# Mutating a minibinder against a Campylobacterales DUF2513 domain-containing protein

Target sequence: MKRDLELIRNIMIYLEENLQPSKEINSTDLPFYNENDENYQLMSEHLKLIIENGYIEVIKTPIKGFTLFSITRITTKGYDFLDALRNEKVWNQVKEKTLSVGGFTLSLLVDLGKEYIKNELFKI

Starting binder: SQEEIDEAVMLKLQEILHLAVVRFLRAGGVSIKELEKVVDKIYQKESKGLTPRQKEMFKELIAEHLAAADKVLRRKAAQ

Co-folded model of the target and the binder:
């Protein structure tokens, strides 16, 4: 499975816009898959990457062969991701840099976004 | 081997059940009894031609899917 950075970012933006205090969002309610089970599992693998990086907290309900997630909150690290990468201009610049390097981690993308923002703040 | 054949059949049935659960939950389903009716129709259709052993494995797989969906529904209702 190739990682889809647009999907990861879009999931995080959606969660910031829709997750309310003391509420949960079920992974089945996310608008990032269609009726095909394969597309749900592809999205759920990207949720696992987001969880592993510490960006969100979930309650897992495993079933044989897949997992349902109840998303409970965005963590401080998750907000750091969003602060660095929610802006389209920043995101486009970070993508260009990562393509020229040929590799990335999510933490590298966040660091690049933060650095780009700092540079823009100190422009005239 | 028969074990390998049984596993291949169960993987296919598992995919069918995954889709049913995902579709039900996404459609805003709230009643475990409604999901049980959907899954019962799947059982009647997909159990044709299964051996008695495969039918037993399928029933266990169904019970696991229903139990997990029920946990999600109960959590959603508690909000």
């Amino acid at each position: 499975m190739k990682r889809d950075l647009e999907l990861i970012r879009n999931i995080m933006i959606y969660l910031e816009e829709n997750l309310q205090p003391s509420k949960e969002i079920n992974s089945t309610d996310l608008p990032f898959y269609n009726e095909n089970d394969e597309n749900y599992q592809l999205m759920s693998e990207h949720l696992k990457l987001i969880i592993e990086n510490g960006y969100i907290e979930v309650i897992k309900t495993p079933i044989k062969g897949f997992t349902l997630f109840s998303i409970t909150r965005i963590t401080t690290k998750g907000y750091d991701f969003l602060d660095a990468l929610r802006n389209e201009k920043v995101w486009n610049q970070v993508k260009e840099k990562t393509l020229s390097v040929g590799g990335f981690t999510l933490s590298l993308l966040v660091d690049l976004g933060k650095e780009y923002i700092k540079n823009e703040l100190f422009k005239i | 081997s028969q074990e390998e054949i049984d596993e291949a059949v169960m993987l296919k049935l598992q995919e069918i059940l995954h889709l049913a659960v995902v579709r039900f939950l996404r459609a805003g389903g709230v009643s475990i009894k409604e999901l049980e009716k959907v899954v019962d129709k799947i059982y009647q259709k997909e159990s044709k031609g299964l051996t008695p052993r495969q039918k037993e494995m399928f029933k266990e797989l169904i019970a696991e899917h229903l139990a997990a969906a029920d946990k999600v529904l109960r959590r959603k209702a508690a909000q």

All structures and outcomes here were computed, with each mutation's effect inferred from a predicted complex rather than measured.

## p.Arg75Lys + p.Lys76Pro

The first design, p.Arg75Lys + p.Lys76Pro, was expected to be a much weaker binder than the starting sequence, which remained the current lead. In the binder's third helix, Arg75 and Lys76 had formed salt bridges with target Glu24 and Asp29. The mutant could not be placed reliably on the target. Proline removes a charge and disrupts helices, but the lysine may also have contributed.

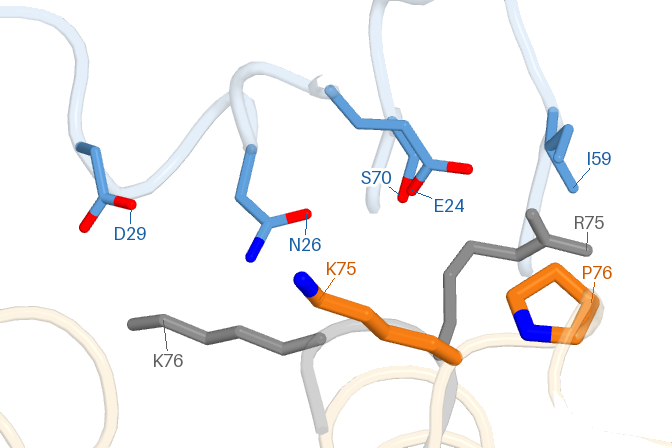
p.Arg75Lys + p.Lys76Pro near target Glu24, Asp29 and Ile59, with old side chains gray, new ones orange and target residues blue. Here and below, any dashes link polar atoms that lie close in one sampled model; the text goes by what most predictions agree on, which may be fewer bonds.

## p.Leu25Ala + p.Ala68Ile

With p.Leu25Ala + p.Ala68Ile, predicted binding was far weaker. Leu25, in the binder's first helix, had rested against target Thr28 and Leu68, and binder Ala68, in the third, against target Ile63. No dependable complex emerged; perhaps one mutation left a hollow while the other crowded a tight spot.

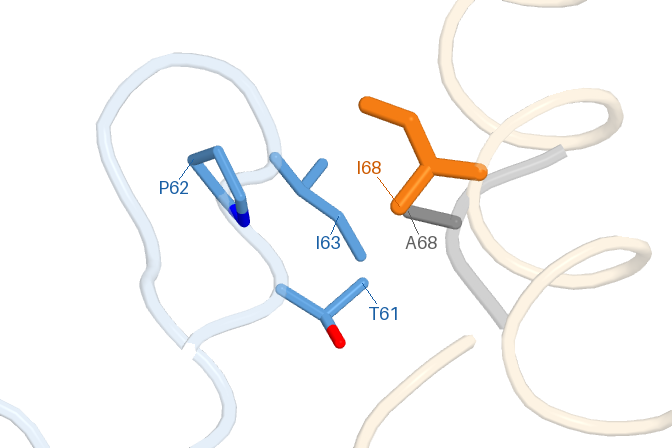
p.Ala68Ile beside target Thr61, Pro62 and Ile63.

## p.Lys71Arg + p.Arg75Tyr

A much weaker binder was also expected from p.Lys71Arg + p.Arg75Tyr. Binder Lys71 had touched target Thr61, while Arg75 had lain against target Ile59 and paired with Glu24. Tyrosine cannot form that salt bridge, a possible cause, though the binding mode was too uncertain to tell.

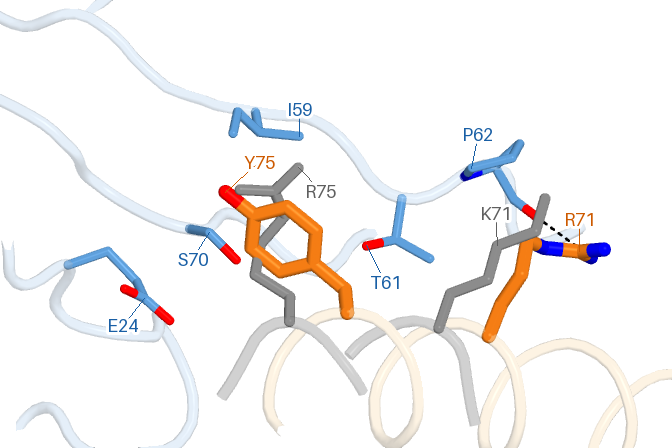
p.Lys71Arg + p.Arg75Tyr near target Glu24, Ile59 and Thr61.

## p.His18Leu + p.Lys76Ile

Predicted binding fell sharply with p.His18Leu + p.Lys76Ile. In the binder's first helix, Leu18 touched target Gln41 and Phe66 but lacked histidine's hydrogen bond to the backbone of target Lys64. Binder Ile76 met target Asn26, giving up the salt bridge to Asp29. Either lost polar interaction could have mattered.

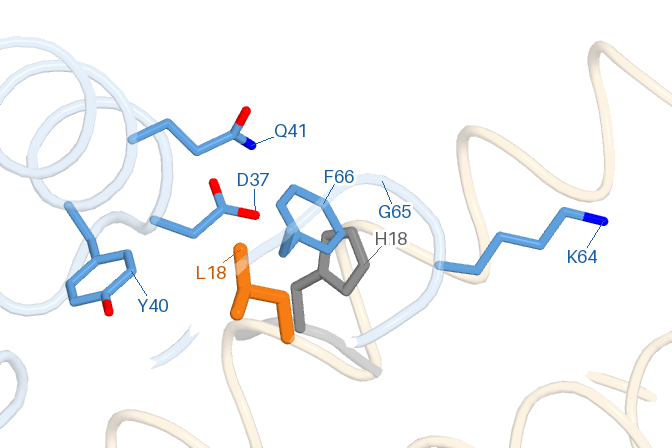
p.His18Leu among target Gln41, Lys64 and Phe66.

## p.His18Arg + p.Leu19Arg

The p.His18Arg + p.Leu19Arg design was expected to be a stronger binder and became the current lead. Binder Arg18 traded histidine's bond to target Lys64 for a salt bridge and a backbone hydrogen bond with target Asp37, while lying against Gln41 and Phe66. Binder Arg19 touched that aspartate, as leucine had, and binder Val21 and His65 gained contact with target Phe66. Positive charge plausibly suited this acidic loop, though the credit belonged to the pair.

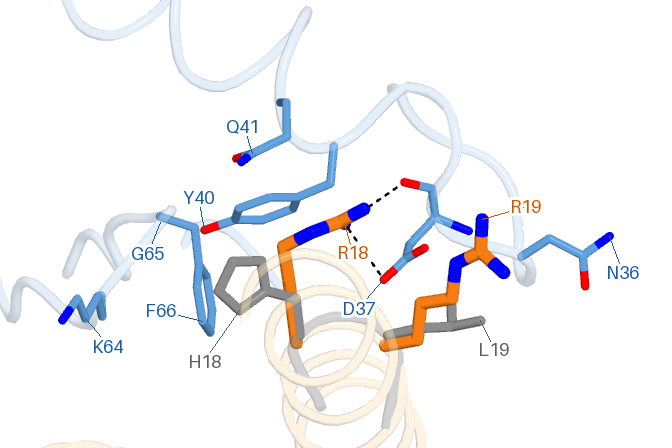
p.His18Arg + p.Leu19Arg near target Asp37, Gln41 and Phe66.

## p.Leu25Phe + p.Arg26Ile

Against this new lead, p.Leu25Phe + p.Arg26Ile was predicted to bind far more weakly. Binder Phe25 kept target Thr28 but lost Leu68. Binder Ile26 touched target Tyr33 and Glu35, without arginine's hydrogen bonds to the backbone of Tyr33 and Asn34. Exposed backbone carbonyls favor a hydrogen-bond donor, which isoleucine's side chain lacks.

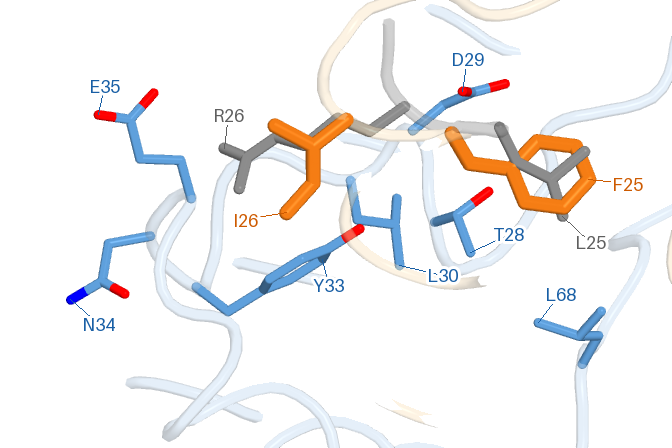
p.Leu25Phe + p.Arg26Ile near target Thr28, Tyr33, Asn34 and Leu68.

## p.Arg18Leu + p.Arg26Glu

Combining p.Arg18Leu + p.Arg26Glu gave what was expected to be a much weaker binder. It removed the arginines that held target Asp37 and the backbone of Tyr33 and Asn34, and no trustworthy arrangement was predicted. The added negative charge may also have been repelled by the acidic loop.

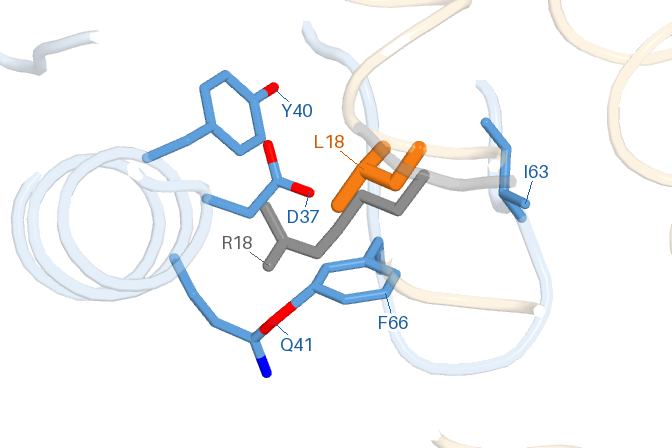
p.Arg18Leu beside target Asp37, Gln41 and Phe66.

## p.Ser31Lys + p.Ala68Gly

Next came p.Ser31Lys + p.Ala68Gly, which was expected to be a stronger binder and took over as the current lead, retaining Arg18 and Arg19. Binder position 31, in a loop, had no lasting target contact with either residue. Binder Gly68 only grazed target Thr61, Ile63 and Leu68, where alanine had pressed on Ile63. Dropping a methyl group might have let the helix settle better, but the contacts offered no clear explanation.

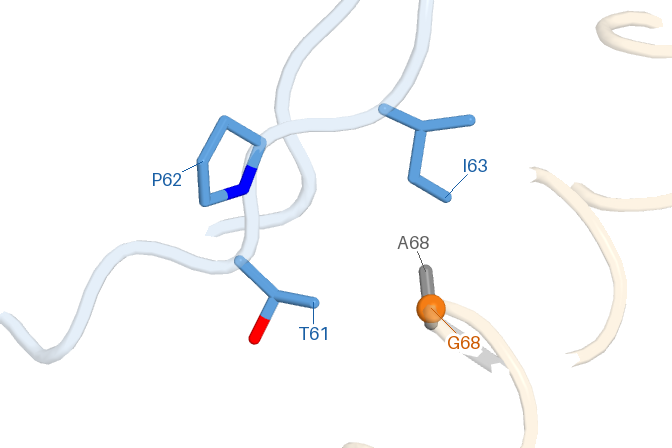
p.Ala68Gly facing target Thr61, Pro62 and Ile63.

## p.Arg18Asn + p.Gly68Ala

The p.Arg18Asn + p.Gly68Ala design was expected to be a weaker binder. Binder Ala68 again met target Ile63. Binder Asn18 touched target Tyr40 and Phe66 and bonded to the Lys64 backbone, but the Asp37 salt bridge was gone. New hydrogen bonds from binder Gln14 and Glu15 apparently did not compensate.

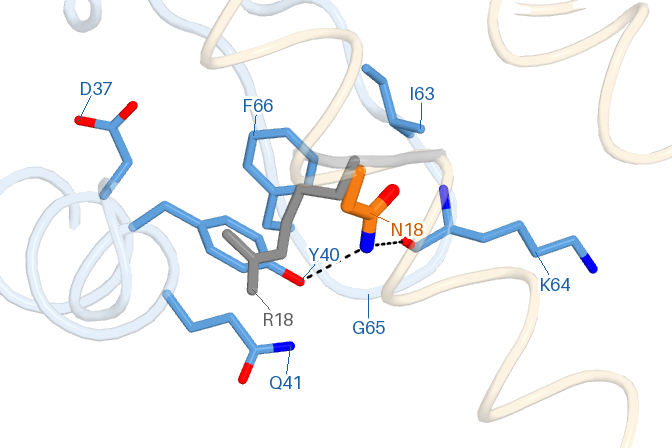
p.Arg18Asn among target Asp37, Tyr40, Lys64 and Phe66.

## p.Gln14Met + p.Arg18Asn

For p.Gln14Met + p.Arg18Asn, the predicted loss of binding was large. Binder Met14 kept glutamine's contact with target Lys64 and added Gly65, while binder Asn18 hydrogen-bonded to target Tyr40 in place of pairing with Asp37. Binder Val21 and His65 both left target Phe66, suggesting looser packing around that ring.

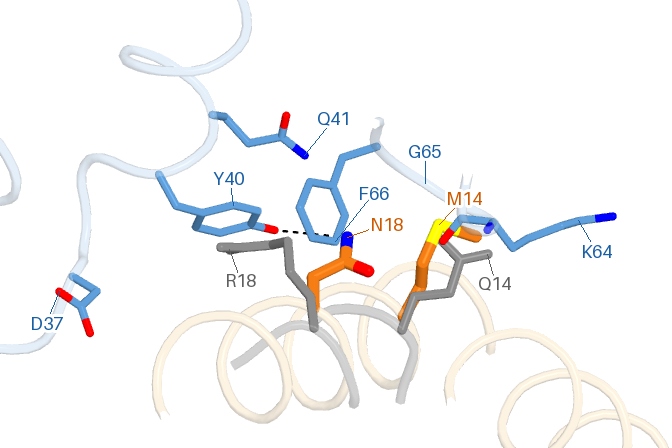
p.Gln14Met + p.Arg18Asn near target Asp37, Tyr40, Lys64 and Phe66.

## p.Gln14Tyr + p.Arg18Met

Likewise, p.Gln14Tyr + p.Arg18Met was expected to be a far weaker binder. Binder Tyr14 lay against target Lys64 and Gly65. Binder Met18 preserved arginine's contacts with target Gln41 and Phe66 without the salt bridge, hinting that a long side chain alone was not enough. Binder Val22 also lost target Phe66.

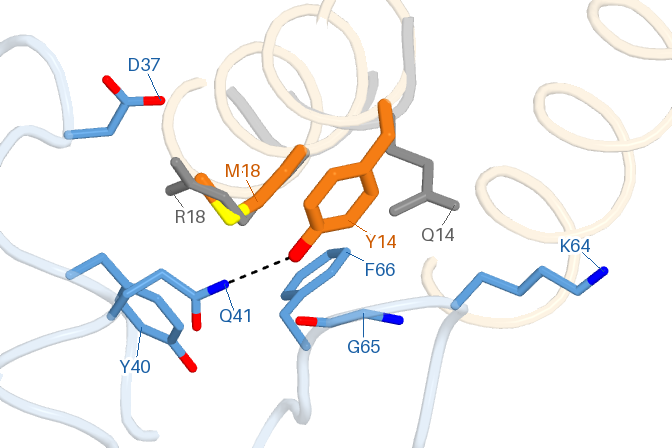
p.Gln14Tyr + p.Arg18Met near target Asp37, Gln41, Lys64 and Phe66.

## p.Glu15Gln + p.Arg18Thr

Weaker binding was predicted for p.Glu15Gln + p.Arg18Thr. Binder position 15, previously without a steady contact, gained a backbone hydrogen bond with target Tyr40. Short, neutral Thr18 touched target Tyr40 and Phe66 but could not replace the Asp37 salt bridge, and binder Val22 lost target Tyr33 and Asp37.

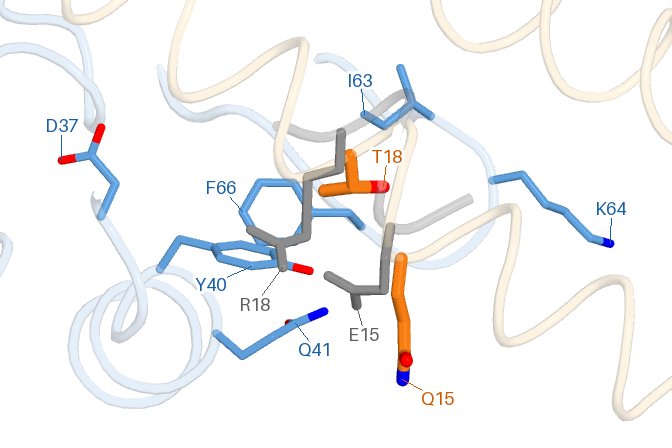
p.Glu15Gln + p.Arg18Thr near target Asp37, Tyr40 and Phe66.

## p.Glu4Ala + p.Val39Leu

With p.Glu4Ala + p.Val39Leu, expected binding was essentially unchanged, and neither mutation was kept. These positions, in the binder's first and second helices, made no consistent target contact before or after, which probably explained the indifference.

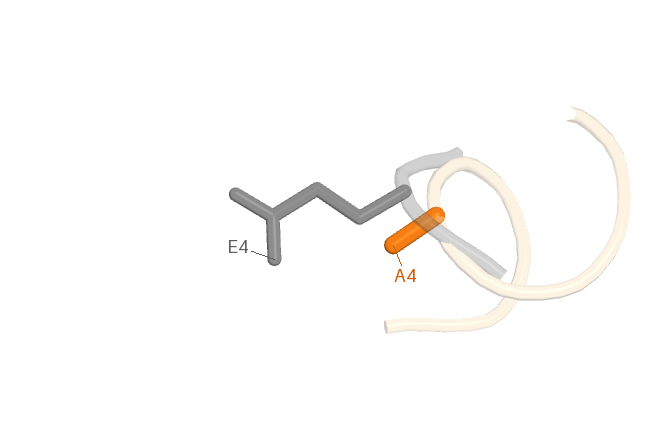
p.Glu4Ala, with no target residue close enough to be drawn.

## p.Arg18Thr + p.Val22Ala

A far weaker binder was expected from p.Arg18Thr + p.Val22Ala. Binder Val22 had nestled among target Thr28, Tyr33, Asp37, Tyr40 and Phe66; alanine reached only Tyr40. Binder Thr18 retained only target Phe66. The drop exceeded that of the previous Thr18 design, suggesting that valine's bulk mattered, although that design also carried Gln15.

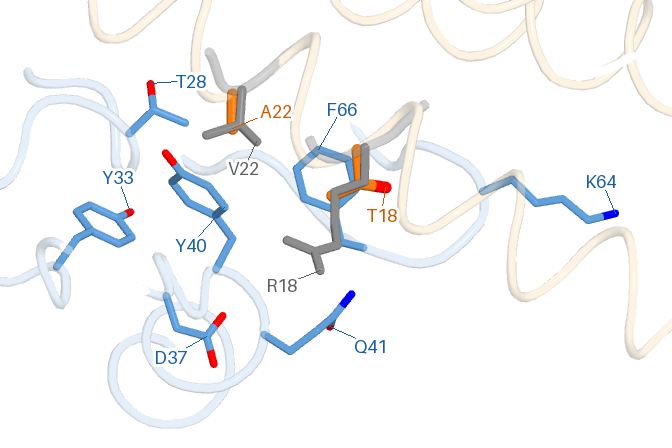
p.Arg18Thr + p.Val22Ala among target Tyr33, Asp37, Tyr40 and Phe66.

## p.Arg18His + p.Ser47Lys

The pair p.Arg18His + p.Ser47Lys was expected to make a weaker binder. Binder His18 resumed its original contacts with target Lys64, Gly65 and Phe66, abandoning Asp37. Position 47, in the binder's second helix, stayed out of the interface, so losing arginine was the likelier cause.

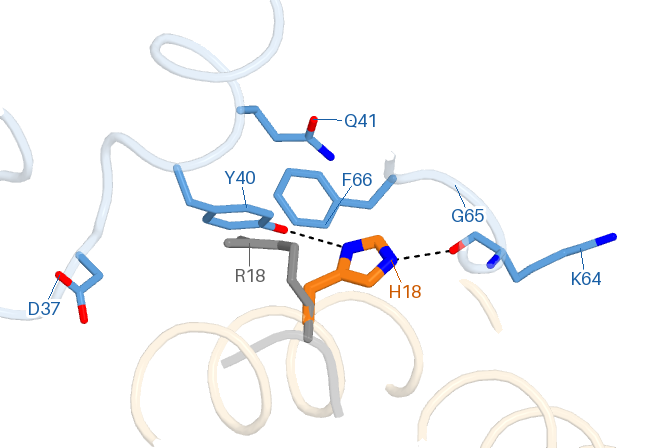
p.Arg18His near target Asp37, Lys64, Gly65 and Phe66.

## p.Arg23Ala + p.Glu64Asp

Predicted binding stayed about level with p.Arg23Ala + p.Glu64Asp, and the current lead stood. Binder Arg23 had by then only brushed target Glu35 and Asn36, so alanine gave up little. Binder Asp64 met target Ile63 and bonded to the Lys64 backbone, both of which glutamate had merely skimmed. Binder Val22 lost target Asp37 and Phe66, perhaps offsetting those gains.

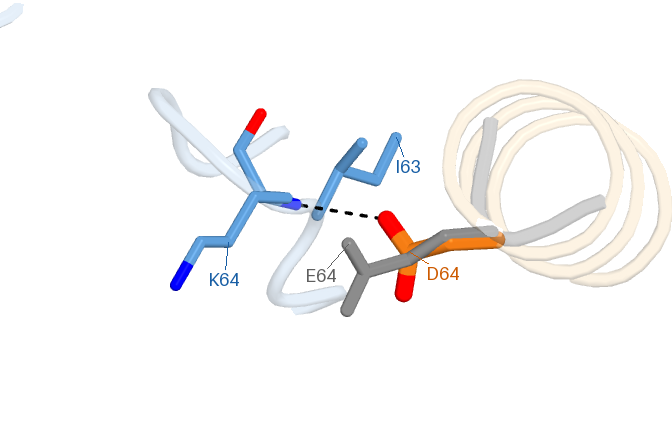
p.Glu64Asp beside target Ile63 and Lys64.

## p.Arg18His + p.Arg19Leu

Restoring the starting residues with p.Arg18His + p.Arg19Leu was expected to give a much weaker binder. Binder His18 touched only target Phe66, and Leu19 scarcely reached target Asp37. The loss was larger than with p.Arg18His + p.Ser47Lys, hinting that Arg19 also helped beside the acidic loop.

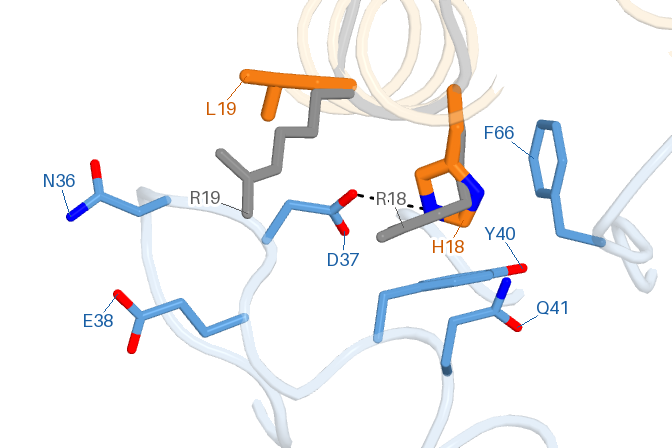
p.Arg18His + p.Arg19Leu near target Asp37, Glu38 and Phe66.

## p.Arg18His + p.Lys71Leu

The p.Arg18His + p.Lys71Leu design was predicted to be a far weaker binder. Binder His18 hydrogen-bonded to target Gln41 and touched Tyr40 and Phe66, again without the salt bridge. Binder Leu71 met target Thr61 just as lysine had, so its contacts did not reveal whether it added to the loss.

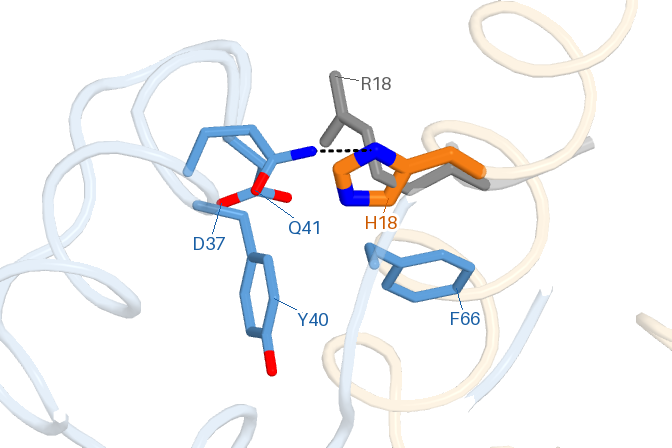
p.Arg18His among target Asp37, Tyr40, Gln41 and Phe66.

## p.His18Arg + p.Leu19Arg + p.Ser31Lys + p.Ala68Gly

The best design overall carried these four mutations. Its interface was predicted with confidence, and it was expected to be a much stronger binder than the starting sequence.

Final binder: SQEEIDEAVMLKLQEILRRAVVRFLRAGGVKIKELEKVVDKIYQKESKGLTPRQKEMFKELIAEHLAGADKVLRRKAAQ

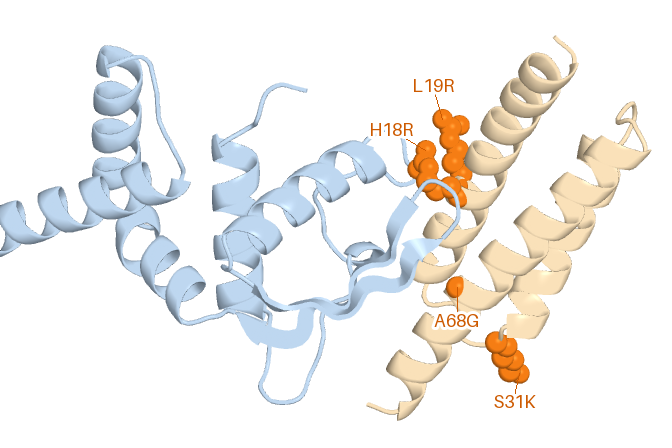
The final complex, with the target pale blue, the binder pale orange and the side chains that differ from the start as orange spheres.

## What the predictions favored

Above all, the predictions favored arginine at binder position 18, long enough to lie against target Phe66 and charged to pair with Asp37. Every design that replaced it fared worse, though each carried a second mutation. Arg19 beside it and Arg26, donating a hydrogen bond to the target's Tyr33 backbone, completed a positive face toward the acidic loop.

Medium-sized hydrophobic side chains supplied the packing: binder Val21 on target Phe66, Val22 among target Tyr33, Tyr40 and Phe66, and Leu25 and Val72 against target Leu68. In the binder's third helix, the predictions favored keeping Lys71 against target Thr61 and Arg75 paired with target Glu24. They also favored glycine at binder position 68, although it arrived together with Lys31.

The changes to avoid, all tested in pairs, were removing the positive charge at binder positions 18, 26 or 75, shrinking Val22, resizing Leu25, adding bulk at 68 and putting proline at 76.